# A nanobody against a Pseudomonas histidine kinase

The target was a histidine kinase from Pseudomonas, possibly a single domain of it: MTSQRQDLSQQWLALLNDERALLLHAGQHHKKLVDEANALHRAQIINQAELGDLLEQADGALAYAVEALLDEGYGE

The starting nanobody, numbered sequentially along its chain like the target: QVQLVESGGGLVQAGGSLRLSCAASGYTSSIYYMGWYRQAPGKERELVAGIIISTGSTYYADSVKGRFTISRDNAKNTVYLQMNSLKPEDTAVYYCAAADYSTGYGGYWGQGTQVTVSS

This is the structural model for those sequences.
Amino acid sequence: MTSQRQDLSQQWLALLNDERALLLHAGQHHKKLVDEANALHRAQIINQAELGDLLEQADGALAYAVEALLDEGYGE
Amino acid sequence: QVQLVESGGGLVQAGGSLRLSCAASGYTSSIYYMGWYRQAPGKERELVAGIIISTGSTYYADSVKGRFTISRDNAKNTVYLQMNSLKPEDTAVYYCAAADYSTGYGGYWGQGTQVTVSS
Repeated sequence: MTSQRQDLSQQWLALLNDERALLLHAGQHHKKLVDEANALHRAQIINQAELGDLLEQADGALAYAVEALLDEGYGE
Repeated sequence: QVQLVESGGGLVQAGGSLRLSCAASGYTSSIYYMGWYRQAPGKERELVAGIIISTGSTYYADSVKGRFTISRDNAKNTVYLQMNSLKPEDTAVYYCAAADYSTGYGGYWGQGTQVTVSS
């Protein structure tokens, strides 16, 4: 449980920090972050408060990506 | 494949209010973000307010917090910007922007609507 929790949490954070994937397909990557966070919660790996924190981080990542994508210099 | 049409801009006295609307049409089911941006002459375009469609999360520039509110009609692909306590420094062209789930496509922009706040 603790080792599995640590591994799965690290995998989720690695997805969050995958800036290349985020900027390439921001909406799809955000959906994946949200779906995987909810899956961790359904499997009782994380609790409701932890889920809320992950979802807030996913939304922050999307907001960052949208700013970059709507900047004309990036949309080439 | 998505068209954005802004409306509601105009001339208003300082302290007044305006409500901007942005209607999205076309292939709108894939839109995951809509937002308002503004650009004053000689300045860079800046975020005013944004909303993530799937979660409802909202974001505001510090300069407009407490005065402006972004909202969405759940039954329509329309977002609004309620602008209260307007100041001359809010004078700008206001643009609606959207992003959709795509195989590599960027965002969509409206043509803009002028907001002029007189002192």

None of these binders was made or tested, and all structures and binding effects are computed predictions.

## 1. Tyr32Ala

Tyr32Ala was predicted to hurt binding badly. In the starting design, Tyr32 of the binder's CDR1 loop lay against target Gly27 and Leu62. With only a methyl group left there, the binder could not be placed reliably, suggesting that the interface depended on some feature of the tyrosine. The starting design remained the running best.

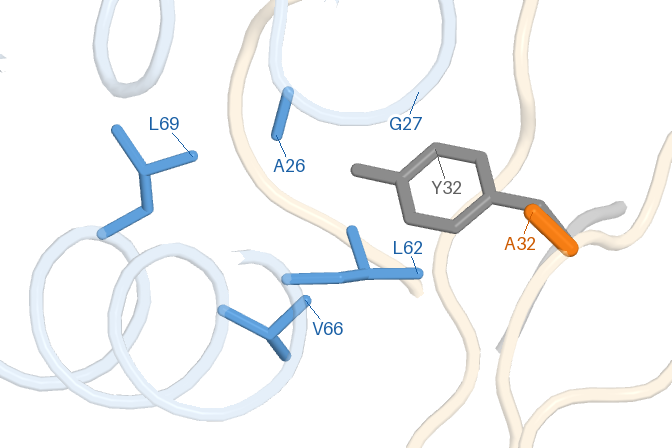
Tyr32Ala near target Gly27 and Leu62, with the old side chain gray, the new one orange and target residues blue. Each close-up shows one of several predicted models, with close polar atoms joined by dashes; the text counts only contacts that most of the models share.

## 2. Tyr59Val/Tyr101Trp

Tyr59Val/Tyr101Trp worsened predicted binding. Tyr59, in CDR2, had hydrogen-bonded to the backbone of target Asp59 and rested on target Ala63, whereas the shorter valine only leaned on Asp59. In CDR3, Trp101 kept the tyrosine's contact with target Gly27 but lost Gln28.

The binder shifted, gaining CDR1 contacts while its framework residues Tyr37 and Leu47 gave up interactions with target Glu67 and Leu70. Neither mutation could be blamed individually, and both were dropped.

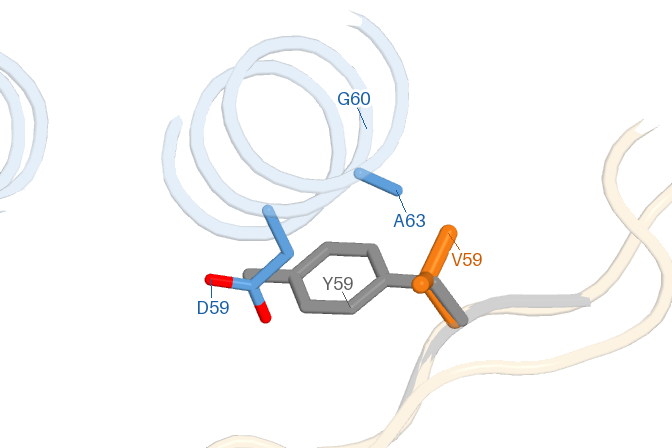
Tyr59Val near target Asp59 and Ala63, with the old binder laid onto the new pose.

## 3. Ser57Gly

When Ser57Gly was introduced, the modelled complex was tighter. Ser57, in CDR2, had hydrogen-bonded to target Asp59, which the glycine only grazed. Binder Tyr59 also lost its bond to that residue's backbone. These losses did not explain the gain, although glycine's backbone freedom may have let the loop settle more comfortably. This candidate became the running best.

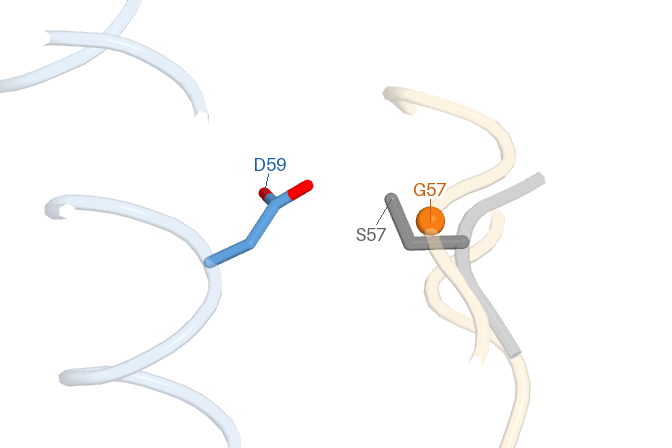
Ser57Gly beside target Asp59.

## 4. Tyr32Phe

Tyr32Phe appeared very damaging to predicted binding. Phenylalanine retained the ring that had met target Gly27 and Leu62, yet no dependable binding arrangement emerged. The missing hydroxyl therefore seemed to matter, though the tyrosine had shown no hydrogen bond to the target that would explain why. Tyr32 was kept.

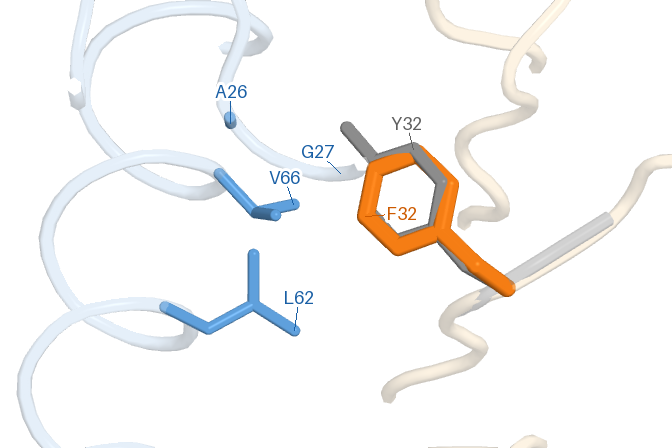
Tyr32Phe among target Ala26, Gly27, Leu62 and Val66.

## 5. Gly107Arg

Next came Gly107Arg, which greatly worsened predicted binding. Gly107, in CDR3, had brushed target Leu69 and Leu70, and with arginine the binder's position became uncertain. A long, charged side chain was probably a poor neighbor for these leucines, or the loop may have needed glycine's flexibility. The mutation was discarded.

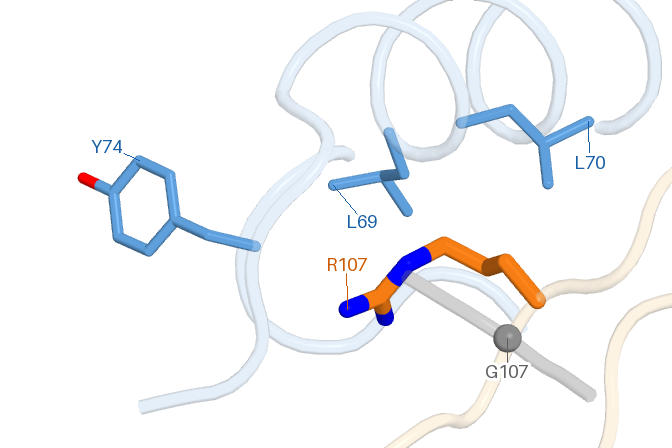
Gly107Arg near target Leu69, Leu70 and Tyr74.

## 6. Ile52Leu

With Ile52Leu, the complex was predicted to be much weaker. Ile52, in CDR2, had nestled against target Asp59 and Leu62, but the leucine candidate could not be positioned with confidence. These isomers are similarly hydrophobic, so shape was the likely issue: isoleucine branches at the beta carbon, nearer the backbone. The running best stood.

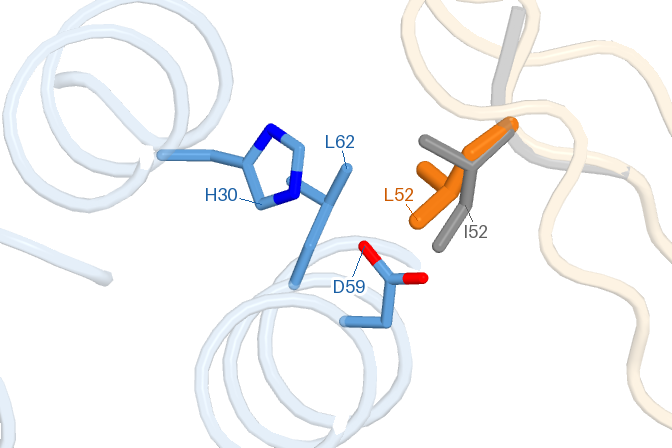
Ile52Leu near target Asp59 and Leu62, with the variant laid onto the earlier design's pose.

## 7. Ile52Tyr

Ile52Tyr also seemed very harmful to modelled binding. The tyrosine kept the contacts with target Asp59 and Leu62 and added a hydrogen bond to the Asp59 backbone. However, the binder shifted. Despite new contacts through its Tyr32 and Ala99, it lost the packing of Tyr37 on target Leu70, Thr55 on target Asp59 and Tyr59 on target Ala63. The site again appeared to favor isoleucine's compact shape, and Ile52 stayed.

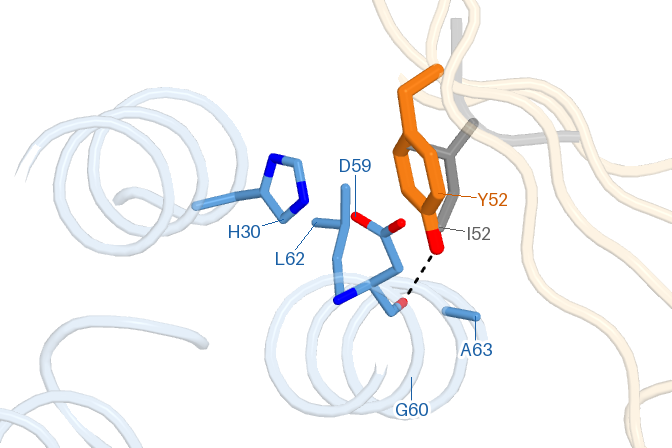
Ile52Tyr among target His30, Asp59, Leu62 and Ala63.

## 8. Gly106Leu

Gly106Leu sharply reduced predicted binding. Gly106, in CDR3, had formed a backbone-to-backbone hydrogen bond with target Leu69, while the leucine candidate yielded no trustworthy complex. Such a close approach of two main chains may leave little room for any side chain. The glycine was retained.

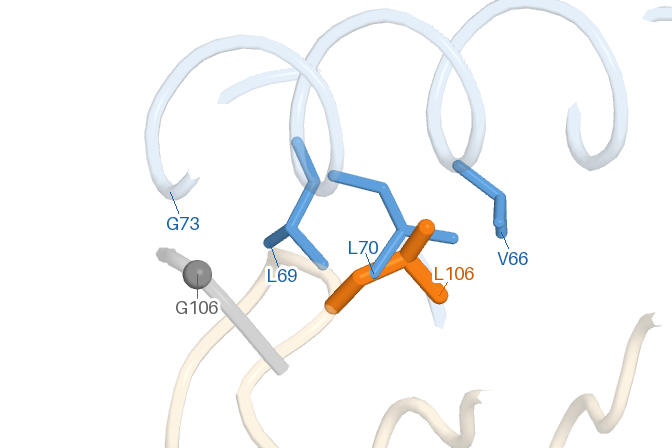
Gly106Leu near target Leu69, Leu70 and Gly73, with the variant laid onto the earlier design's pose.

## 9. Tyr33Lys/Ile52Arg

When Tyr33Lys/Ile52Arg was introduced, the computed complex was far weaker and its arrangement uncertain. Tyr33, in CDR1, had covered target Val66, and Ile52 had met target Asp59 and Leu62. Positive charges might seem suited to a helix carrying Asp59 and Glu67, but here they replaced side chains that fitted against largely nonpolar surface. Their separate effects were unresolved, and neither was kept.

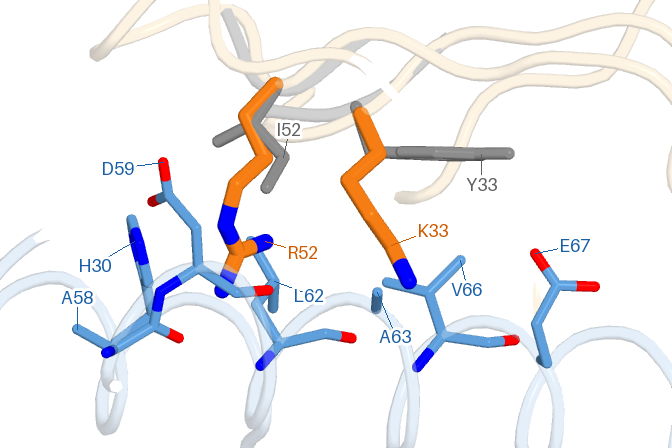
Tyr33Lys/Ile52Arg near target Asp59, Leu62 and Val66, with the variant laid onto the earlier design's pose.

## 10. Thr103Asn/Gly104Lys

Thr103Asn/Gly104Lys was predicted to help binding. Both original CDR3 residues had only skimmed target Leu69. Asn103 now rested against target His25, a loop residue whose polar ring can suit an amide, while Lys104 still made only glancing contact with Leu69.

Elsewhere, binder Tyr32 gained contact with target Val66, and binder Tyr105 with target Glu72. CDR3 may have become better seated, but neither mutation could claim the credit alone. Both entered the running best.

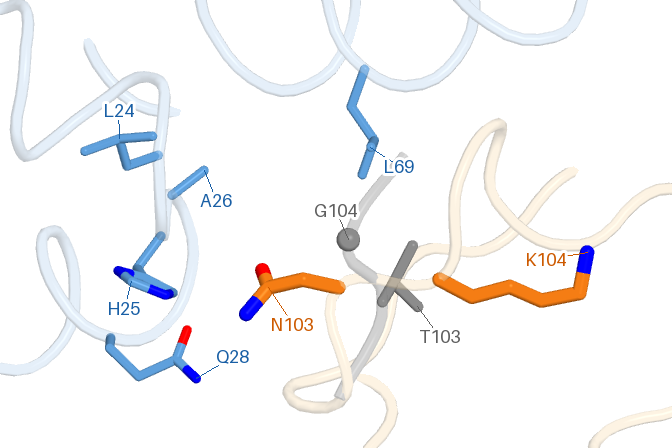
Thr103Asn/Gly104Lys near target His25 and Leu69.

## 11. Tyr32Gly

Tyr32Gly greatly worsened modelled binding. The tyrosine had by now bridged target Gly27, Leu62 and Val66, whereas glycine held no lasting contact. The binder moved, and its Arg45 left target Tyr74 for a salt bridge with target Glu67. Binder Gln39 lost its hydrogen bond to Tyr74, and binder Tyr37 came off target Leu70. Tyr32 thus seemed to help orient the whole nanobody, and it was kept.

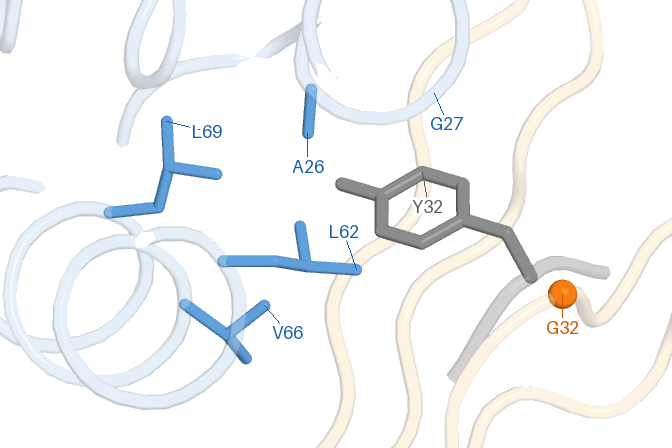
Tyr32Gly near target Gly27, Leu62 and Val66.

## 12. Asn103Gly

With Asn103Gly, the predicted complex was about as tight as before. The contact with target His25 disappeared, and glycine merely brushed target Leu69. The asparagine side chain therefore seemed dispensable, hinting that the earlier gain had come from Lys104 or from removing the threonine. The running best kept Asn103.

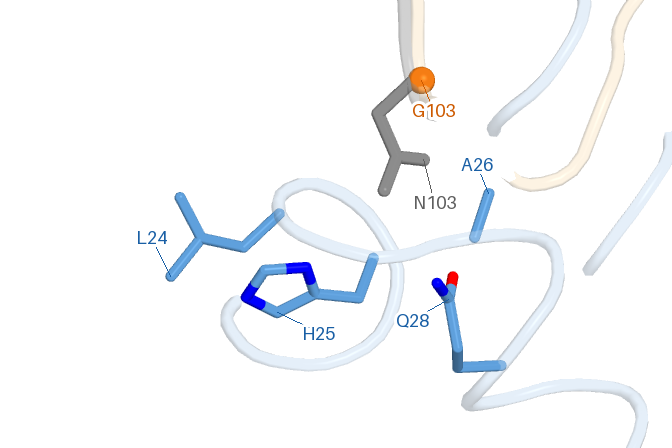
Asn103Gly near target Leu24, His25 and Ala26.

## 13. Thr55Lys/Gly106Ser

Thr55Lys/Gly106Ser was expected to hurt binding severely. Thr55, in CDR2, had lain against target Asp59 and hydrogen-bonded to it. The longer lysine reached target Val34 instead of pairing with the aspartate. Gly106 had lightly touched the target's Leu69, Leu70, Glu72 and Gly73, but serine made no consistent contact.

The binder shifted, gaining contacts around target Leu62 and Ala63 while losing others with Val66, Leu70 and Tyr74. The result fitted a need for glycine at binder position 106, though either mutation could have been responsible. Both were dropped.

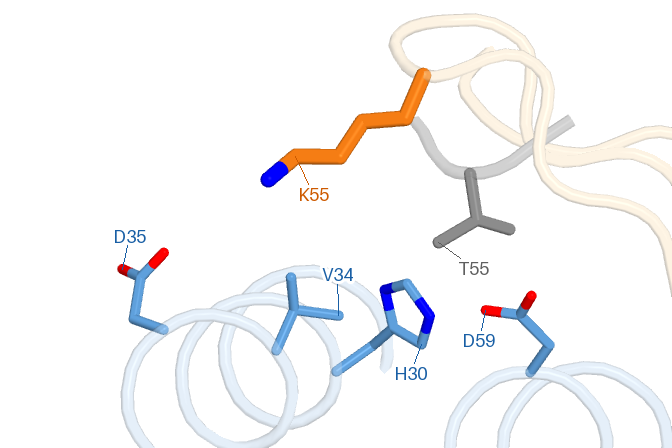
Thr55Lys near target Val34 and Asp59.

## 14. Tyr32Arg

Tyr32Arg left predicted binding far worse. Although large, arginine made no persistent contact in place of the tyrosine's with target Gly27, Leu62 and Val66. The binder moved much as it had with glycine, gaining the salt bridge from its Arg45 to target Glu67 while losing framework contacts with target Leu70 and Tyr74. Bulk alone apparently could not replace tyrosine, and the running best was unchanged.

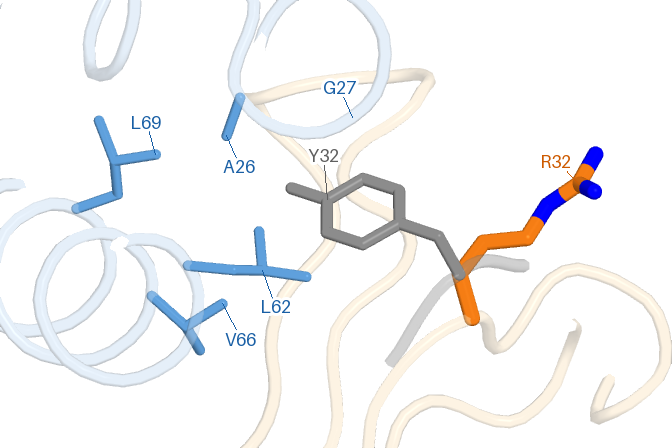
Tyr32Arg near target Gly27, Leu62 and Val66.

## 15. Tyr32Phe/Ala99Leu

When Tyr32Phe/Ala99Leu was introduced, the modelled complex was weaker. Phe32 kept target Gly27 and Leu62 but exchanged Val66 for Ala26. In CDR3, Ala99 had scarcely reached target Leu69, whereas leucine made hydrophobic contact with Val66, Leu69 and Leu70. Binder Asn103 gained hydrogen bonds to the target backbone at Leu23, Leu24 and Ala26, while binder Gln39 lost its bond to target Tyr74.

The setback was milder than for Tyr32Phe alone, but the parent design also differed, so a rescue by Leu99 could not be established. Neither mutation was carried forward.

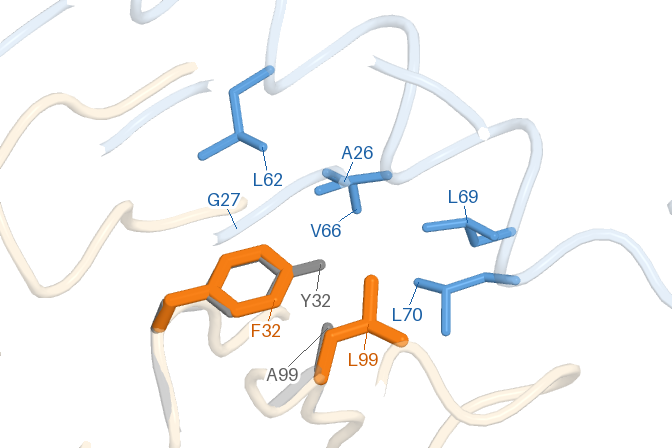
Tyr32Phe/Ala99Leu among target Gly27, Leu62, Val66, Leu69 and Leu70.

## 16. Tyr101Arg

Tyr101Arg seemed to damage predicted binding heavily. Tyr101 had rested on target Gly27 and Gln28, with a hydrogen bond from its backbone to Gln28. The arginine candidate had no well-defined placement. A glycine leaves its helix backbone exposed, and tyrosine's ring may have matched that flat patch particularly well. Tyr101 stayed.

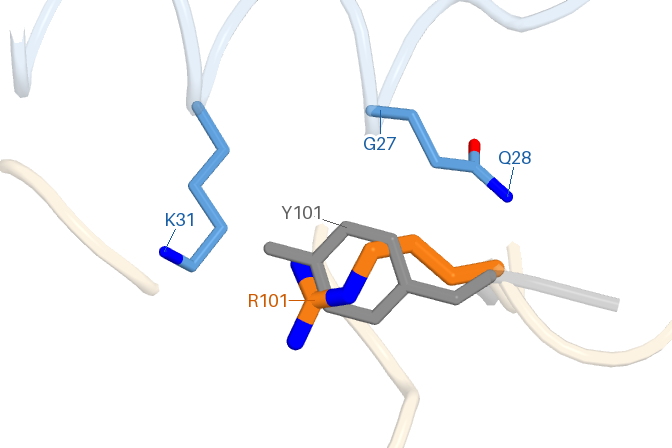
Tyr101Arg near target Gly27, Gln28 and Lys31, with the variant laid onto the earlier design's pose.

## 17. Ile52His/Gly57His

Ile52His/Gly57His made computed binding much worse and left the binder's location in doubt. It put polar rings where Ile52 had fitted against target Asp59 and Leu62 and where Gly57 had grazed Asp59. Losing isoleucine's shape could have sufficed, given the earlier replacements, so little could be concluded about His57. Both mutations were discarded.

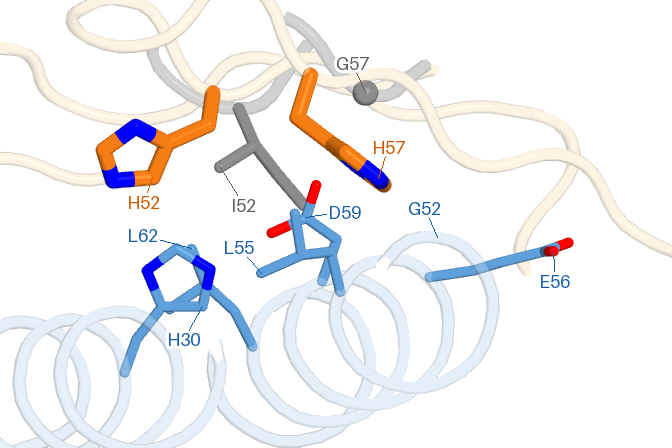
Ile52His/Gly57His near target His30, Asp59 and Leu62.

## 18. Tyr33Met

With Tyr33Met, the complex was predicted to be far weaker. Tyr33 had covered target Val66, but with methionine no credible binding position was found. Since methionine is also nonpolar, tyrosine's rigid ring or its hydroxyl probably supplied something that hydrophobicity alone could not. The tyrosine was retained.

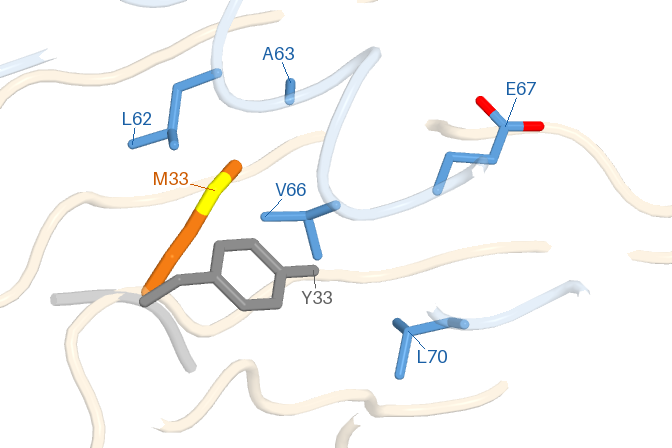
Tyr33Met near target Leu62, Ala63 and Val66.

## 19. Ser54Leu

Ser54Leu was predicted to help binding. Ser54, in CDR2, had only just reached target His30, whereas leucine settled against His30, Lys31 and Val34. A histidine ring, the carbon chain of a lysine and a valine together offer a useful nonpolar surface, and covering it probably explained the gain. This candidate became the running best.

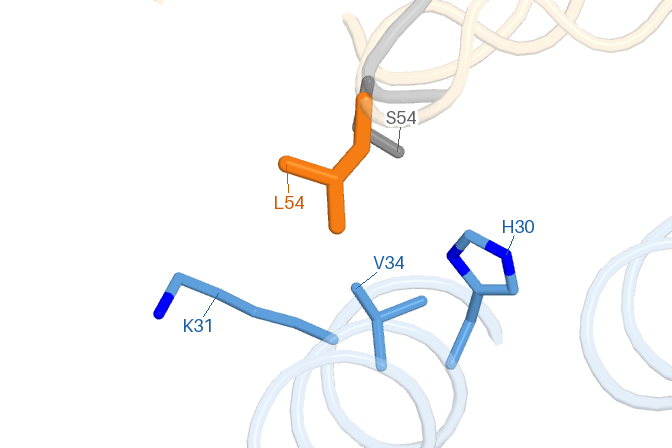
Ser54Leu against target His30, Lys31 and Val34.

## The final design

The best design overall carried Ser54Leu/Ser57Gly/Thr103Asn/Gly104Lys. Its predicted binding was far better than that of the starting design, and its interface was modelled with confidence.

Final sequence: QVQLVESGGGLVQAGGSLRLSCAASGYTSSIYYMGWYRQAPGKERELVAGIIILTGGTYYADSVKGRFTISRDNAKNTVYLQMNSLKPEDTAVYYCAAADYSNKYGGYWGQGTQVTVSS

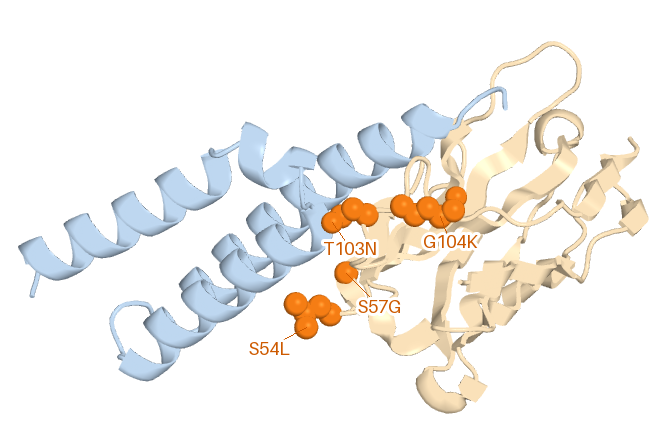
The whole final complex, with the target pale blue, the binder pale orange and the side chains that differ from the start as orange spheres.

## What this target wants from a binder

The predictions favored closely fitted side chains along the target's helices. Binder Tyr32 spanned target Gly27, Leu62 and Val66, Tyr33 covered target Val66, and Tyr101 lay on target Gly27 and Gln28. In CDR2, the preferred residues were beta-branched Ile52 against target Asp59 and Leu62, hydrophobic Leu54 against target His30, Lys31 and Val34, and glycine at position 57. Binder Thr55 supplied a hydrogen bond to target Asp59.

In CDR3, the predictions favored glycines at 106 and 107, beside target Leu69 and Leu70, and the Asn103/Lys104 pair, although Asn103 could become glycine with little effect. The framework also contributed, though it was never mutated. Binder Tyr37 joined Tyr59 of CDR2 in hydrogen-bonding to target Glu67, and joined Trp109 and CDR3's Ala97 on target Leu70. Binder Gln39 and Arg45 held target Tyr74.

The predictions argued against replacing Tyr32, Tyr33 or Ile52, even conservatively, against adding bulk at Gly106 or Gly107, and against putting long, charged side chains on the nonpolar contacts. They favored extending from lightly engaged positions while preserving the binder's orientation, since no new hydrogen bond or salt bridge made up for a shift that broke existing contacts.